Designing a nanobody against a DUF4304 protein

A surface that mixes tryptophans and aliphatic side chains with charged residues poses two problems at once. A binder has to cover the nonpolar patches closely, and it has to offer partners to the polar groups it takes away from water. The site considered here, on the DUF4304 domain-containing protein of Plastoroseomonas hellenica, was of this kind, and the binder was a nanobody (VHH). All structures and outcomes were computed, by comparing predicted interfaces, and none was measured.

Target sequence: MSVLDRTIAHGFALRMASLGFARHHHRWNRRKGLRVQAVDLQLSSHNTHLGGRLTVNLGVGLRLRTGGWMRAEDCDGWVRIGLLCPDRQDRWYGYDPRDADSVAAALAAALGDIEAHALPWLDSWRAVDTGSAIPRLLLRLVGLRSRKPITDGFRHRR

Starting nanobody: EVQLVESGGGLVQAGGSLRLSCAASGSTVSGASVGWYRQAPGKQRVVVASIFNRGLIYYSNSVKGRFTISRDNAKNTVYLQMNSLKPEDTAVYYCWLQHPGRDAYWGQGTQVTVSS

Here is the predicted structure of the unmutated complex.
């Protein structure tokens, strides 16, 4: 088990569980009514044994897919955490892969941004979006009447 | 190099309409999350409308029912149709684009001014 995996287990994962998320590897899902909320840790493809960084992907999905795990990138809506933070810049949390304190600091920073910025965004969807979502995708089913039609089946552009 | 170029802004009277365009090059709008943010003077940039990577569409409450976001994958362009414009819609409008796992890109913005 890597330093990263042990460090996740000792803090980050406990807090995510207390918020109602279930875990699968570096991915967390929580259900809110008919929606799935996804929070995924993504390691940079450029990480080395001497330096690492990670970021957070957020996803919101409709609950038409029962069972199974939703990855954030496969959700109906995906955004990376930096776009939710006030500076609107991609945000990466750097760490030394061999230094547990460095890893813990990166995870704590990510968790702080998740709680301050990601959770409000994930929770905001139900208020405005059912009417505008396209079940559209397959959805629609639901018109645009419900919205601009996507049919024609999708009248996607006229 | 990814570039996003907004156009279609301008001065319009309240109740009028404008259509913003965001032409992308160096990346595709298909499969990305794309959308529009706006920034009024002295305020933070806030979301207006988004089309997420798999097609879910979001509108802020302040524009829902009046604005329509769309995209044309063949022209690699995102649009924002703005109807029933109000003075409160006055802002610089920015296009953004991000593929899962990639960096976010922003346009330089286009000014929309709605006079009463």
């Amino acid at each position: 088990m890597s330093v990263l995996d042990r460090t996740i287990a000792h803090g980050f994962a406990l807090r995510m569980a207390s918020l109602g998320f279930a875990r699968h590897h570096h991915r967390w899902n929580r259900r809110k009514g008919l929606r799935v909320q996804a929070v995924d840790l993504q390691l940079s493809s450029h990480n080395t044994h001497l330096g690492g960084r990670l970021t957070v992907n957020l996803g919101v999905g409709l609950r038409l897919r029962t069972g199974g795990w939703m990855r954030a990138e496969d959700c109906d809506g995906w955004v990376r955490i930096g776009l939710l933070c006030p500076d609107r810049q991609d945000r990466w949390y750097g760490y030394d892969p061999r230094d547990a304190d460095s890893v813990a600091a990166a995870l704590a920073a990510a968790l702080g941004d998740i709680e301050a910025h990601a959770l409000p965004w994930l929770d905001s969807w139900r208020a405005v979006d059912t009417g505008s979502a396209i079940p559209r995708l397959l959805l629609r089913l639901v018109g645009l009447r419900s919205r601009k039609p996507i049919t024609d089946g999708f009248r996607h552009r006229r | 190099e990814v570039q996003l170029v907004e156009s279609g802004g301008g001065l319009v009277q309240a109740g009028g309409s404008l259509r913003l365009s965001c032409a992308a090059s160096g990346s595709t709008v298909s499969g990305a999350s794309v959308g529009w943010y706006r920034q009024a003077p002295g305020k933070q940039r806030v979301v207006v409308a988004s089309i997420f990577n798999r097609g879910l569409i979001y509108y802020s409450n302040s524009v829902k029912g009046r604005f329509t976001i769309s995209r044309d994958n063949a022209k690699n362009t995102v649009y924002l149709q703005m109807n029933s414009l109000k003075p409160e819609d006055t802002a610089v409008y920015y296009c953004w684009l991000q593929h899962p796992g990639r960096d976010a890109y922003w346009g330089q913005g286009t000014q929309v001014t709605v006079s009463s």

Numbering runs sequentially along each chain and follows no antibody scheme. Every mutation was in the binder, whose three variable loops are called CDR1, CDR2 and CDR3. The starting design could not be placed reliably on the target.

Candidate 1. A104N, in CDR3, underperformed the starting design in silico. The mutation exchanged a methyl group for a polar amide, but neither version had a dependable position on the target, so no contact could explain the result.

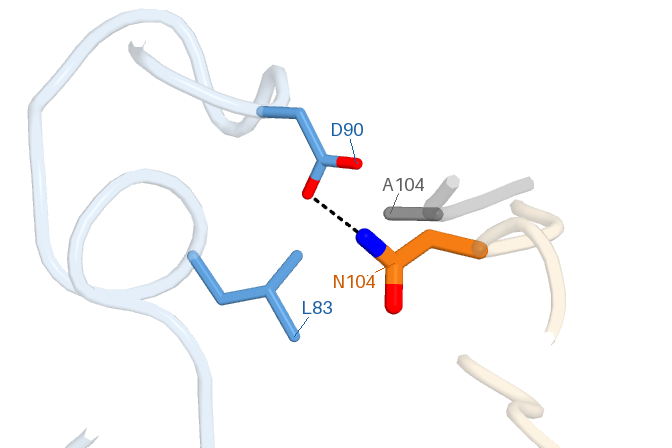
A104N with target L83 and D90, showing the old side chain in gray, the new one in orange and target residues in blue. The close-ups each come from a single predicted structure, whose polar contacts are dashed; some don't hold up in repeat predictions, and the text doesn't count them.

Candidate 2. F52Y+P100M, in CDR2 and CDR3 respectively, came out behind the start in the prediction. One mutation added a hydroxyl to an aromatic ring, and the other replaced a rigid proline with a flexible side chain. The placement stayed uncertain, and the two effects could not be separated.

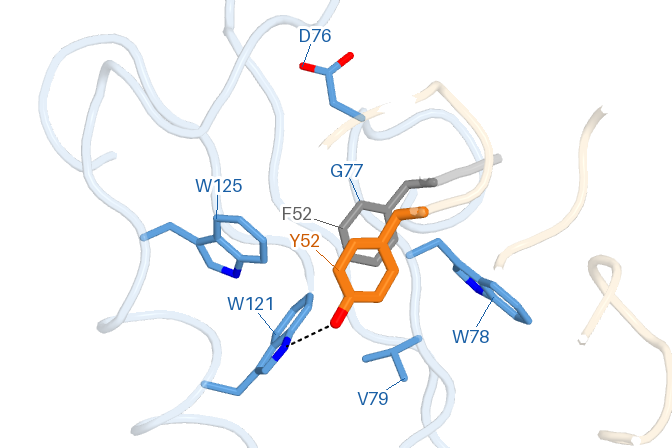
F52Y with target D76, G77, W78, V79, W121 and W125.

Candidate 3. With A104S in CDR3, predicted affinity was lower than that of the start. Serine is a smaller polar replacement than asparagine, yet it also left the complex unresolved, with no contacts to interpret.

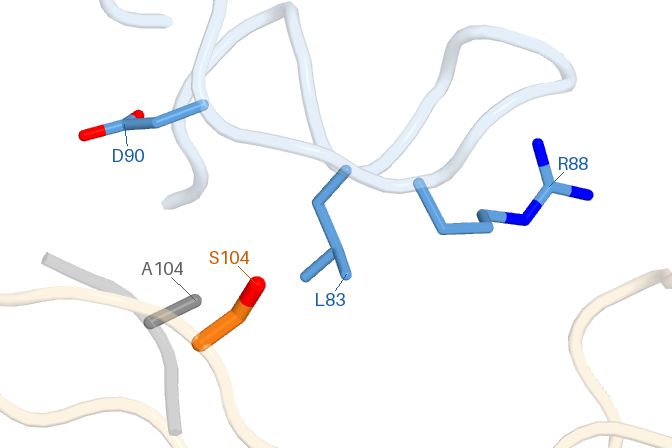
A104S with target L83, R88 and D90.

Candidate 4. Q98V, in CDR3, was predicted to weaken binding. Valine is shorter than glutamine and cannot hydrogen bond through its side chain, but without a trustworthy complex the loss could not be tied to either property.

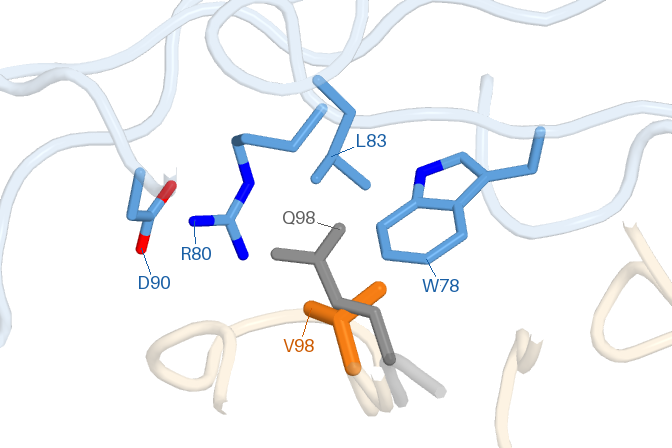
Q98V with target W78, R80, L83 and D90.

Candidate 5. G101S, in CDR3, underperformed in silico. Serine restricts the backbone more than glycine does, although no reliable binding geometry emerged to show whether that mattered. The starting sequence remained the best design so far.

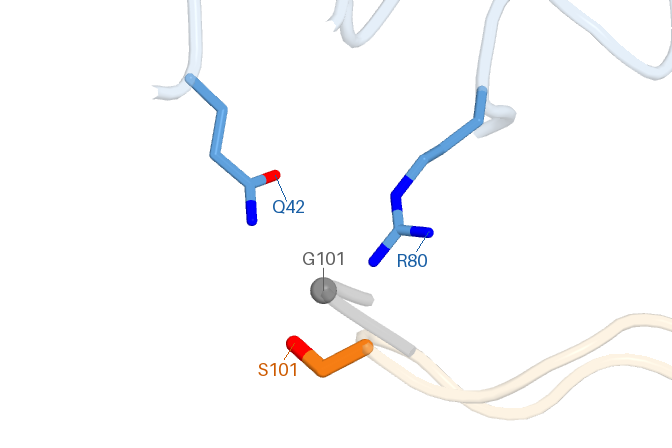
G101S with target Q42 and R80.

Candidate 6. Y58Q, in CDR2, came out far ahead in the prediction. The nanobody now took up a well-defined position, with Q58 hydrogen bonding to target W121 and S124 and resting against target W125. A slender, flexible amide can both donate and accept hydrogen bonds, and it probably suited this helical patch better than a bulky phenol ring. Y58Q was carried forward.

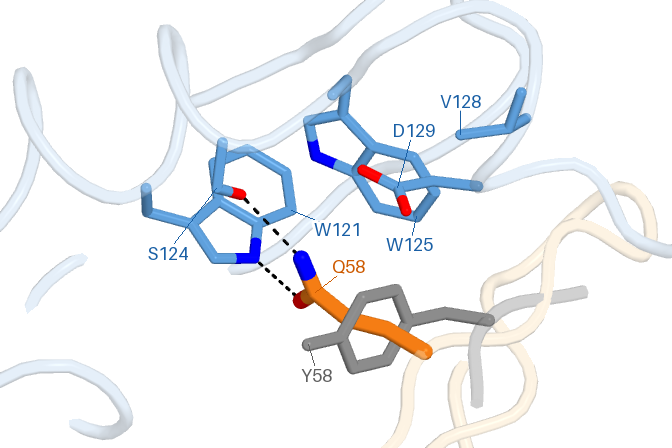
Y58Q with target W121, S124, W125, V128 and D129.

Candidate 7. Q58Y+R102Q, in CDR2 and CDR3, gave a much lower predicted affinity than the best design so far. The defined placement disappeared. Beforehand, Q58 had engaged target W121, S124 and W125, and the backbone of binder R102 had hydrogen bonded to target R80. Given candidate 6, restoring tyrosine was probably enough to explain the loss, and the effect of R102Q itself remained unknown.

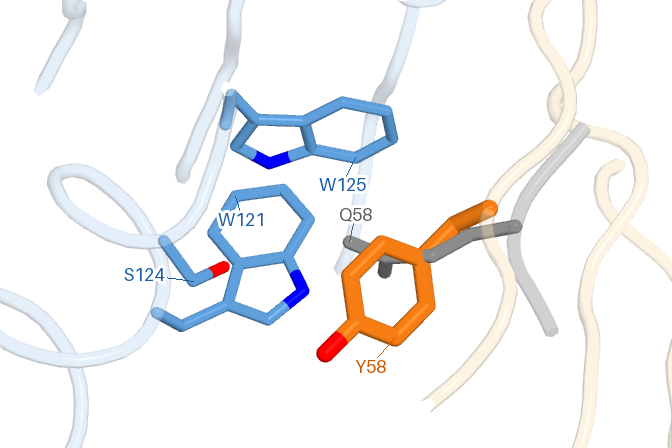
Q58Y with target W121, S124 and W125.

Candidate 8. L56M, in CDR2, was predicted to weaken binding greatly. Leucine had lain against target L62, D76, W125 and T130, whereas methionine kept only D76 and W125. A new contact between binder F52 and target V79 did not make up the difference. Both side chains are hydrophobic, so the branched shape of leucine seemed to matter, and L56 was retained.

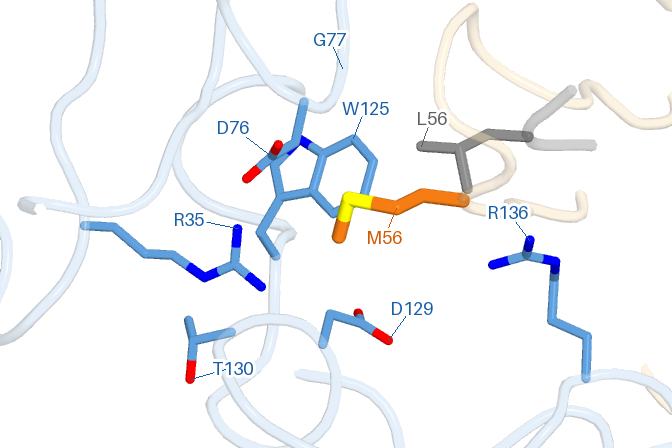
L56M with target D76, G77, W125, D129 and T130 among the residues drawn.

Candidate 9. N53G, in CDR2, outperformed the best design so far in silico by a wide margin. Asparagine had hydrogen bonded to the backbone of target C75 and W78 and leaned on W78, while glycine only grazed target D76, G77 and W78. Elsewhere, binder S33 gained packing with target W78, binder F52 with target V79, and framework V47 with target R88. The binder gave up the contact of Y37 with target L83, the backbone hydrogen bond of R45 to target R88, and the bond from Q58 to target W121. Removing the side chain may have let the loop settle more comfortably against the target strand, a benefit that can outweigh lost hydrogen bonds. The best design so far became Y58Q+N53G.

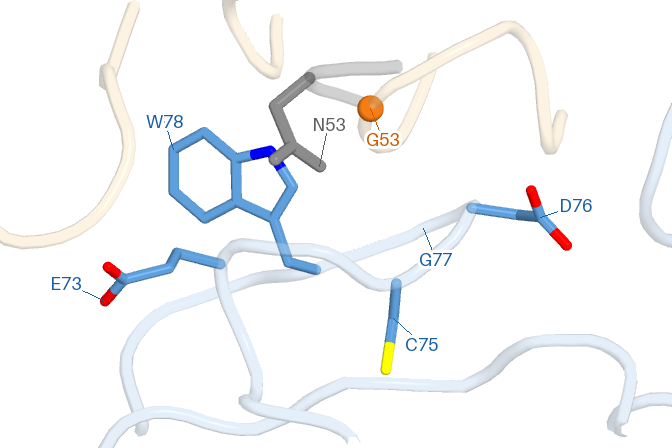
N53G with target E73, C75, D76, G77 and W78.

Candidate 10. F52P+G101L, in CDR2 and CDR3, fell far behind in the prediction. Binder F52 had covered target G77, V79, W121 and W125, and the backbone of binder G101 had hydrogen bonded to target Q42 and R80. The variant could no longer be positioned with confidence. Proline removed the ring and constrained the backbone, leucine added bulk where there had been none, and either could have been responsible.

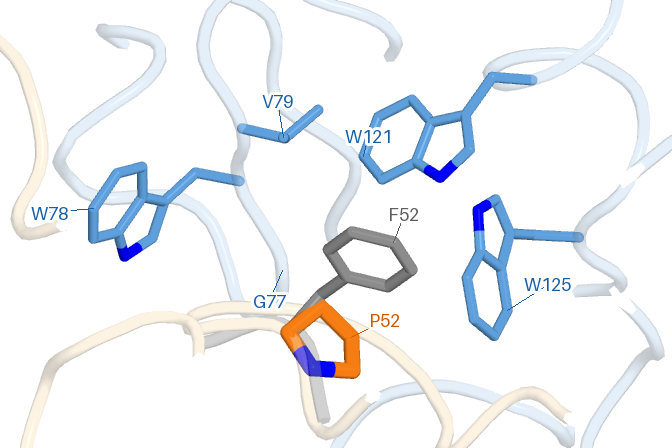
F52P, with the variant laid onto the earlier design's pose, beside target G77, W78, V79, W121 and W125.

Candidate 11. For L56Y+P100L, in CDR2 and CDR3, predicted affinity was lower. L56 had contacted target D76, W125, D129 and T130. Tyrosine instead met target V60, W121 and W125 and hydrogen bonded to the backbone of both tryptophans. Leucine at binder position 100 kept the proline's contacts with target E73 and W78 and added target N57 and A72. Binder F52 reached target L84 but left G77 and W125, binder R54 gained a bond to the backbone of target C75, and binder R45 lost its packing with target R88. The larger side chains may have won their contacts at the expense of existing ones, though neither mutation was tested alone.

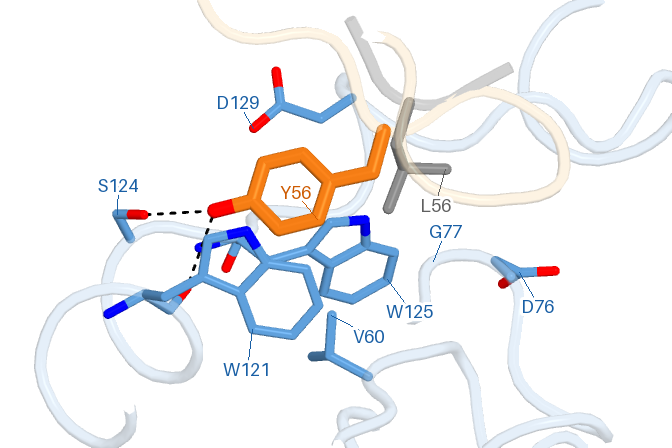
L56Y with target V60, D76, G77, W121, S124, W125 and D129.

Candidate 12. Q98H+R102E, both in CDR3, underperformed badly in silico. Q98 had touched target W78 and L83 and hydrogen bonded to target D90 and the backbone of target R80. Histidine bonded and packed with R80 alone, while binder position 102 kept its backbone bond to that residue. Target R80 also lost its salt bridge with binder D103 and its bond to the backbone of binder G101. New contacts from binder S33 to target W78 and from binder L56 to target G77 did not compensate. Disruption of the polar network around target R80 was the likely cause, whether it came from the histidine, the charge reversal or both.

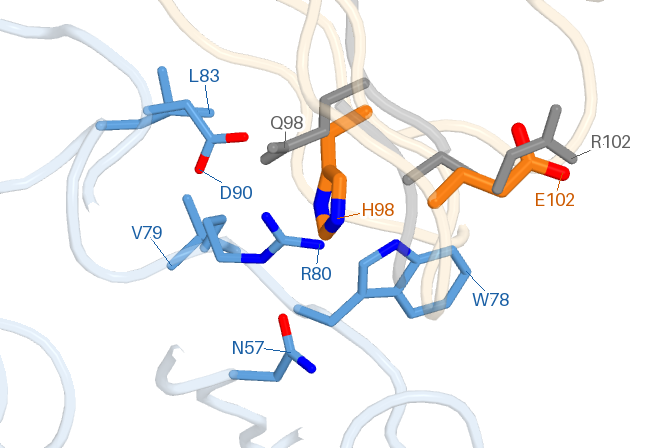
Q98H+R102E with target N57, W78, V79, R80, L83 and D90.

Candidate 13. F52V, in CDR2, was predicted to weaken binding sharply. The phenyl ring had spanned target G77 and V79 on the strand and target W121 and W125 beside it, and with valine no dependable complex formed. A short, branched side chain was probably unable to bridge that gap.

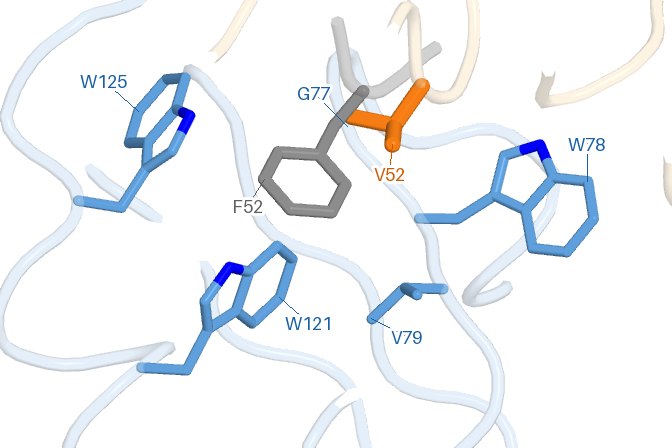
F52V with target G77, W78, V79, W121 and W125.

Candidate 14. F52L, at the same CDR2 position, came out behind in the prediction, though less severely than valine. Leucine still reached target G77, W121 and W125 but missed V79. Binder V47 lost contact with target R88, as did binder Q98 with target L83. In exchange, the backbone of binder R45 bonded to target R88, and binder L56 and D103 met target G77 and D90, respectively. Leucine appeared to be only a partial substitute for a broad, flat ring, so F52 stayed.

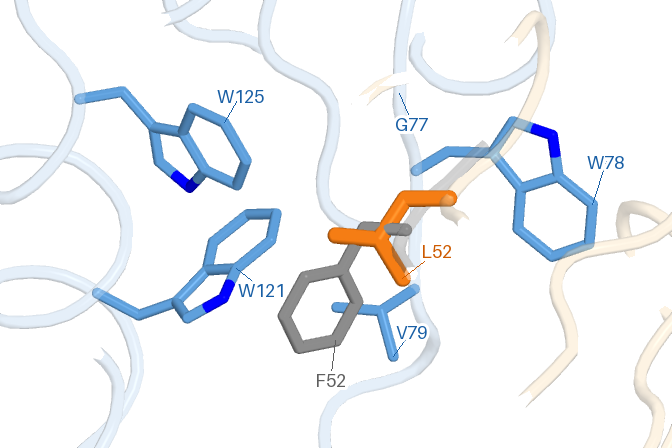
F52L with target G77, W78, V79, W121 and W125.

Candidate 15. With I57M+A104R, in CDR2 and CDR3, predicted affinity was far lower. Binder position 57 only brushed target W125 in either form. A104 had sat against target L83 with its backbone bonded to target D90, whereas arginine reached the backbone of target R88 and lay along target Q89. The whole nanobody shifted. Binder Y37 and L56 gained contacts with target L83 and G77, but binder R45 lost its packing with target R88, and binder Q58 and Q98 lost their bonds to target S124 and the R80 backbone. The long arginine seemed the likelier cause, although it was not isolated.

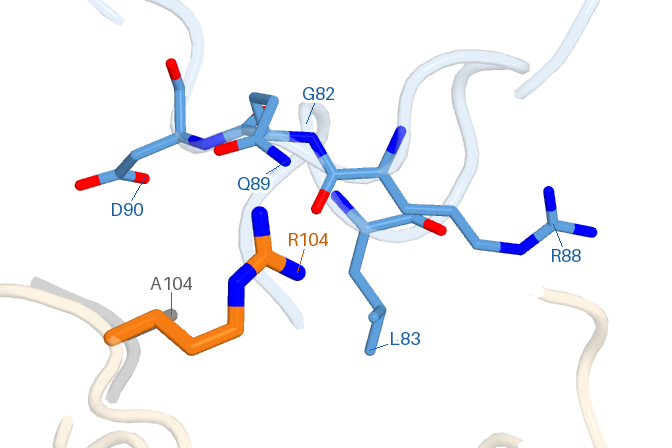
A104R with target G82, L83, R88, Q89 and D90.

Candidate 16. S33I, in CDR1, underperformed heavily in silico. Serine had nestled against target W78 and hydrogen bonded to its backbone, and the variant had no reliable placement. Isoleucine lacks the hydroxyl and is considerably larger, so it may have both removed a bond and crowded the strand. Y58Q+N53G remained the best design so far.

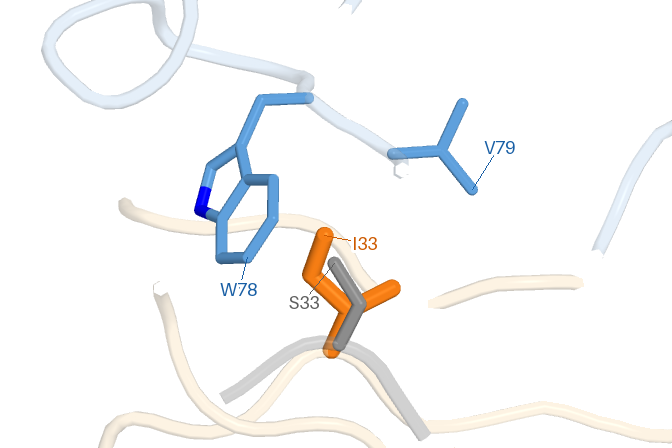
S33I with target W78 and V79.

Candidate 17. F52Y+H99K, in CDR2 and CDR3, was predicted to strengthen binding. Tyrosine kept the ring's contacts with target G77, V79, W121 and W125, and lysine, like histidine, made only glancing contact with target W78. Binder D103 gained packing with target D90 and a hydrogen bond to target W92. Contacts at the mutated positions did not explain the gain, and neither mutation could be credited alone. F52Y had also appeared in candidate 2, but with a different partner and background. Both mutations were kept.

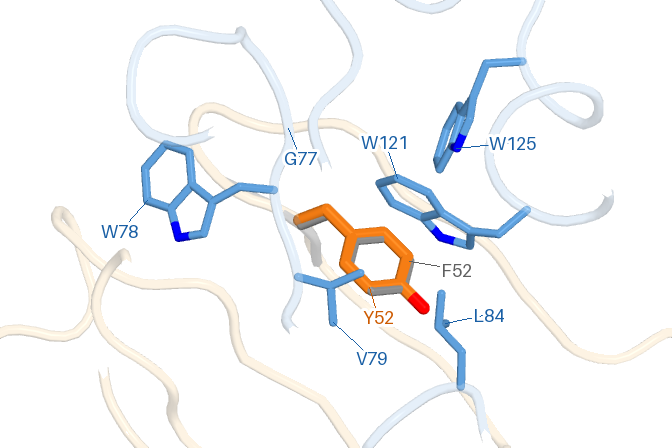
F52Y with target G77, W78, V79, L84, W121 and W125.

The best design overall was candidate 17, which carried F52Y+N53G+Y58Q+H99K. Its predicted affinity was far higher than that of the start, and its interface was modelled with confidence.

Final nanobody: EVQLVESGGGLVQAGGSLRLSCAASGSTVSGASVGWYRQAPGKQRVVVASIYGRGLIQYSNSVKGRFTISRDNAKNTVYLQMNSLKPEDTAVYYCWLQKPGRDAYWGQGTQVTVSS

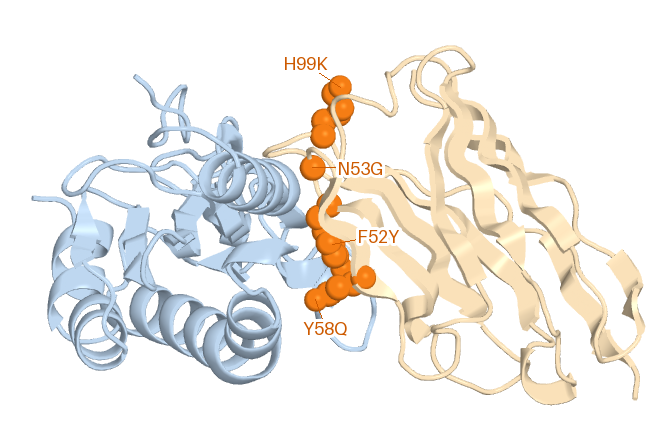
The whole final complex, with the target in pale blue, the binder in pale orange and the side chains that differ from the start as orange spheres.

The predictions favored a binder whose CDR2 fitted closely between the target strand around W78 and target W121 and W125. That meant an aromatic ring at binder position 52, glycine at 53, a branched leucine at 56, and glutamine at 58 to hydrogen bond with target S124. Binder R54 added a salt bridge and a backbone pairing with target D76, while the small, polar S33 in CDR1 bonded to the backbone of target W78.

In CDR3, the favored arrangement surrounded target R80 with the amide of binder Q98, the backbone of G101 and the carboxylate of D103, with P100 lying against target E73 and W78. Binder W96, A104 and W106 covered target L83, and framework Y37, R45 and V47 flanked target R88, although most of these supporting positions were never mutated. The predictions argued against tyrosine at binder position 58, smaller aliphatic residues at 52, methionine at 56 and isoleucine at 33. Less directly, because the mutations came in pairs, they also disfavored bulk at 101 or 104 and changes that disturbed the network around target R80.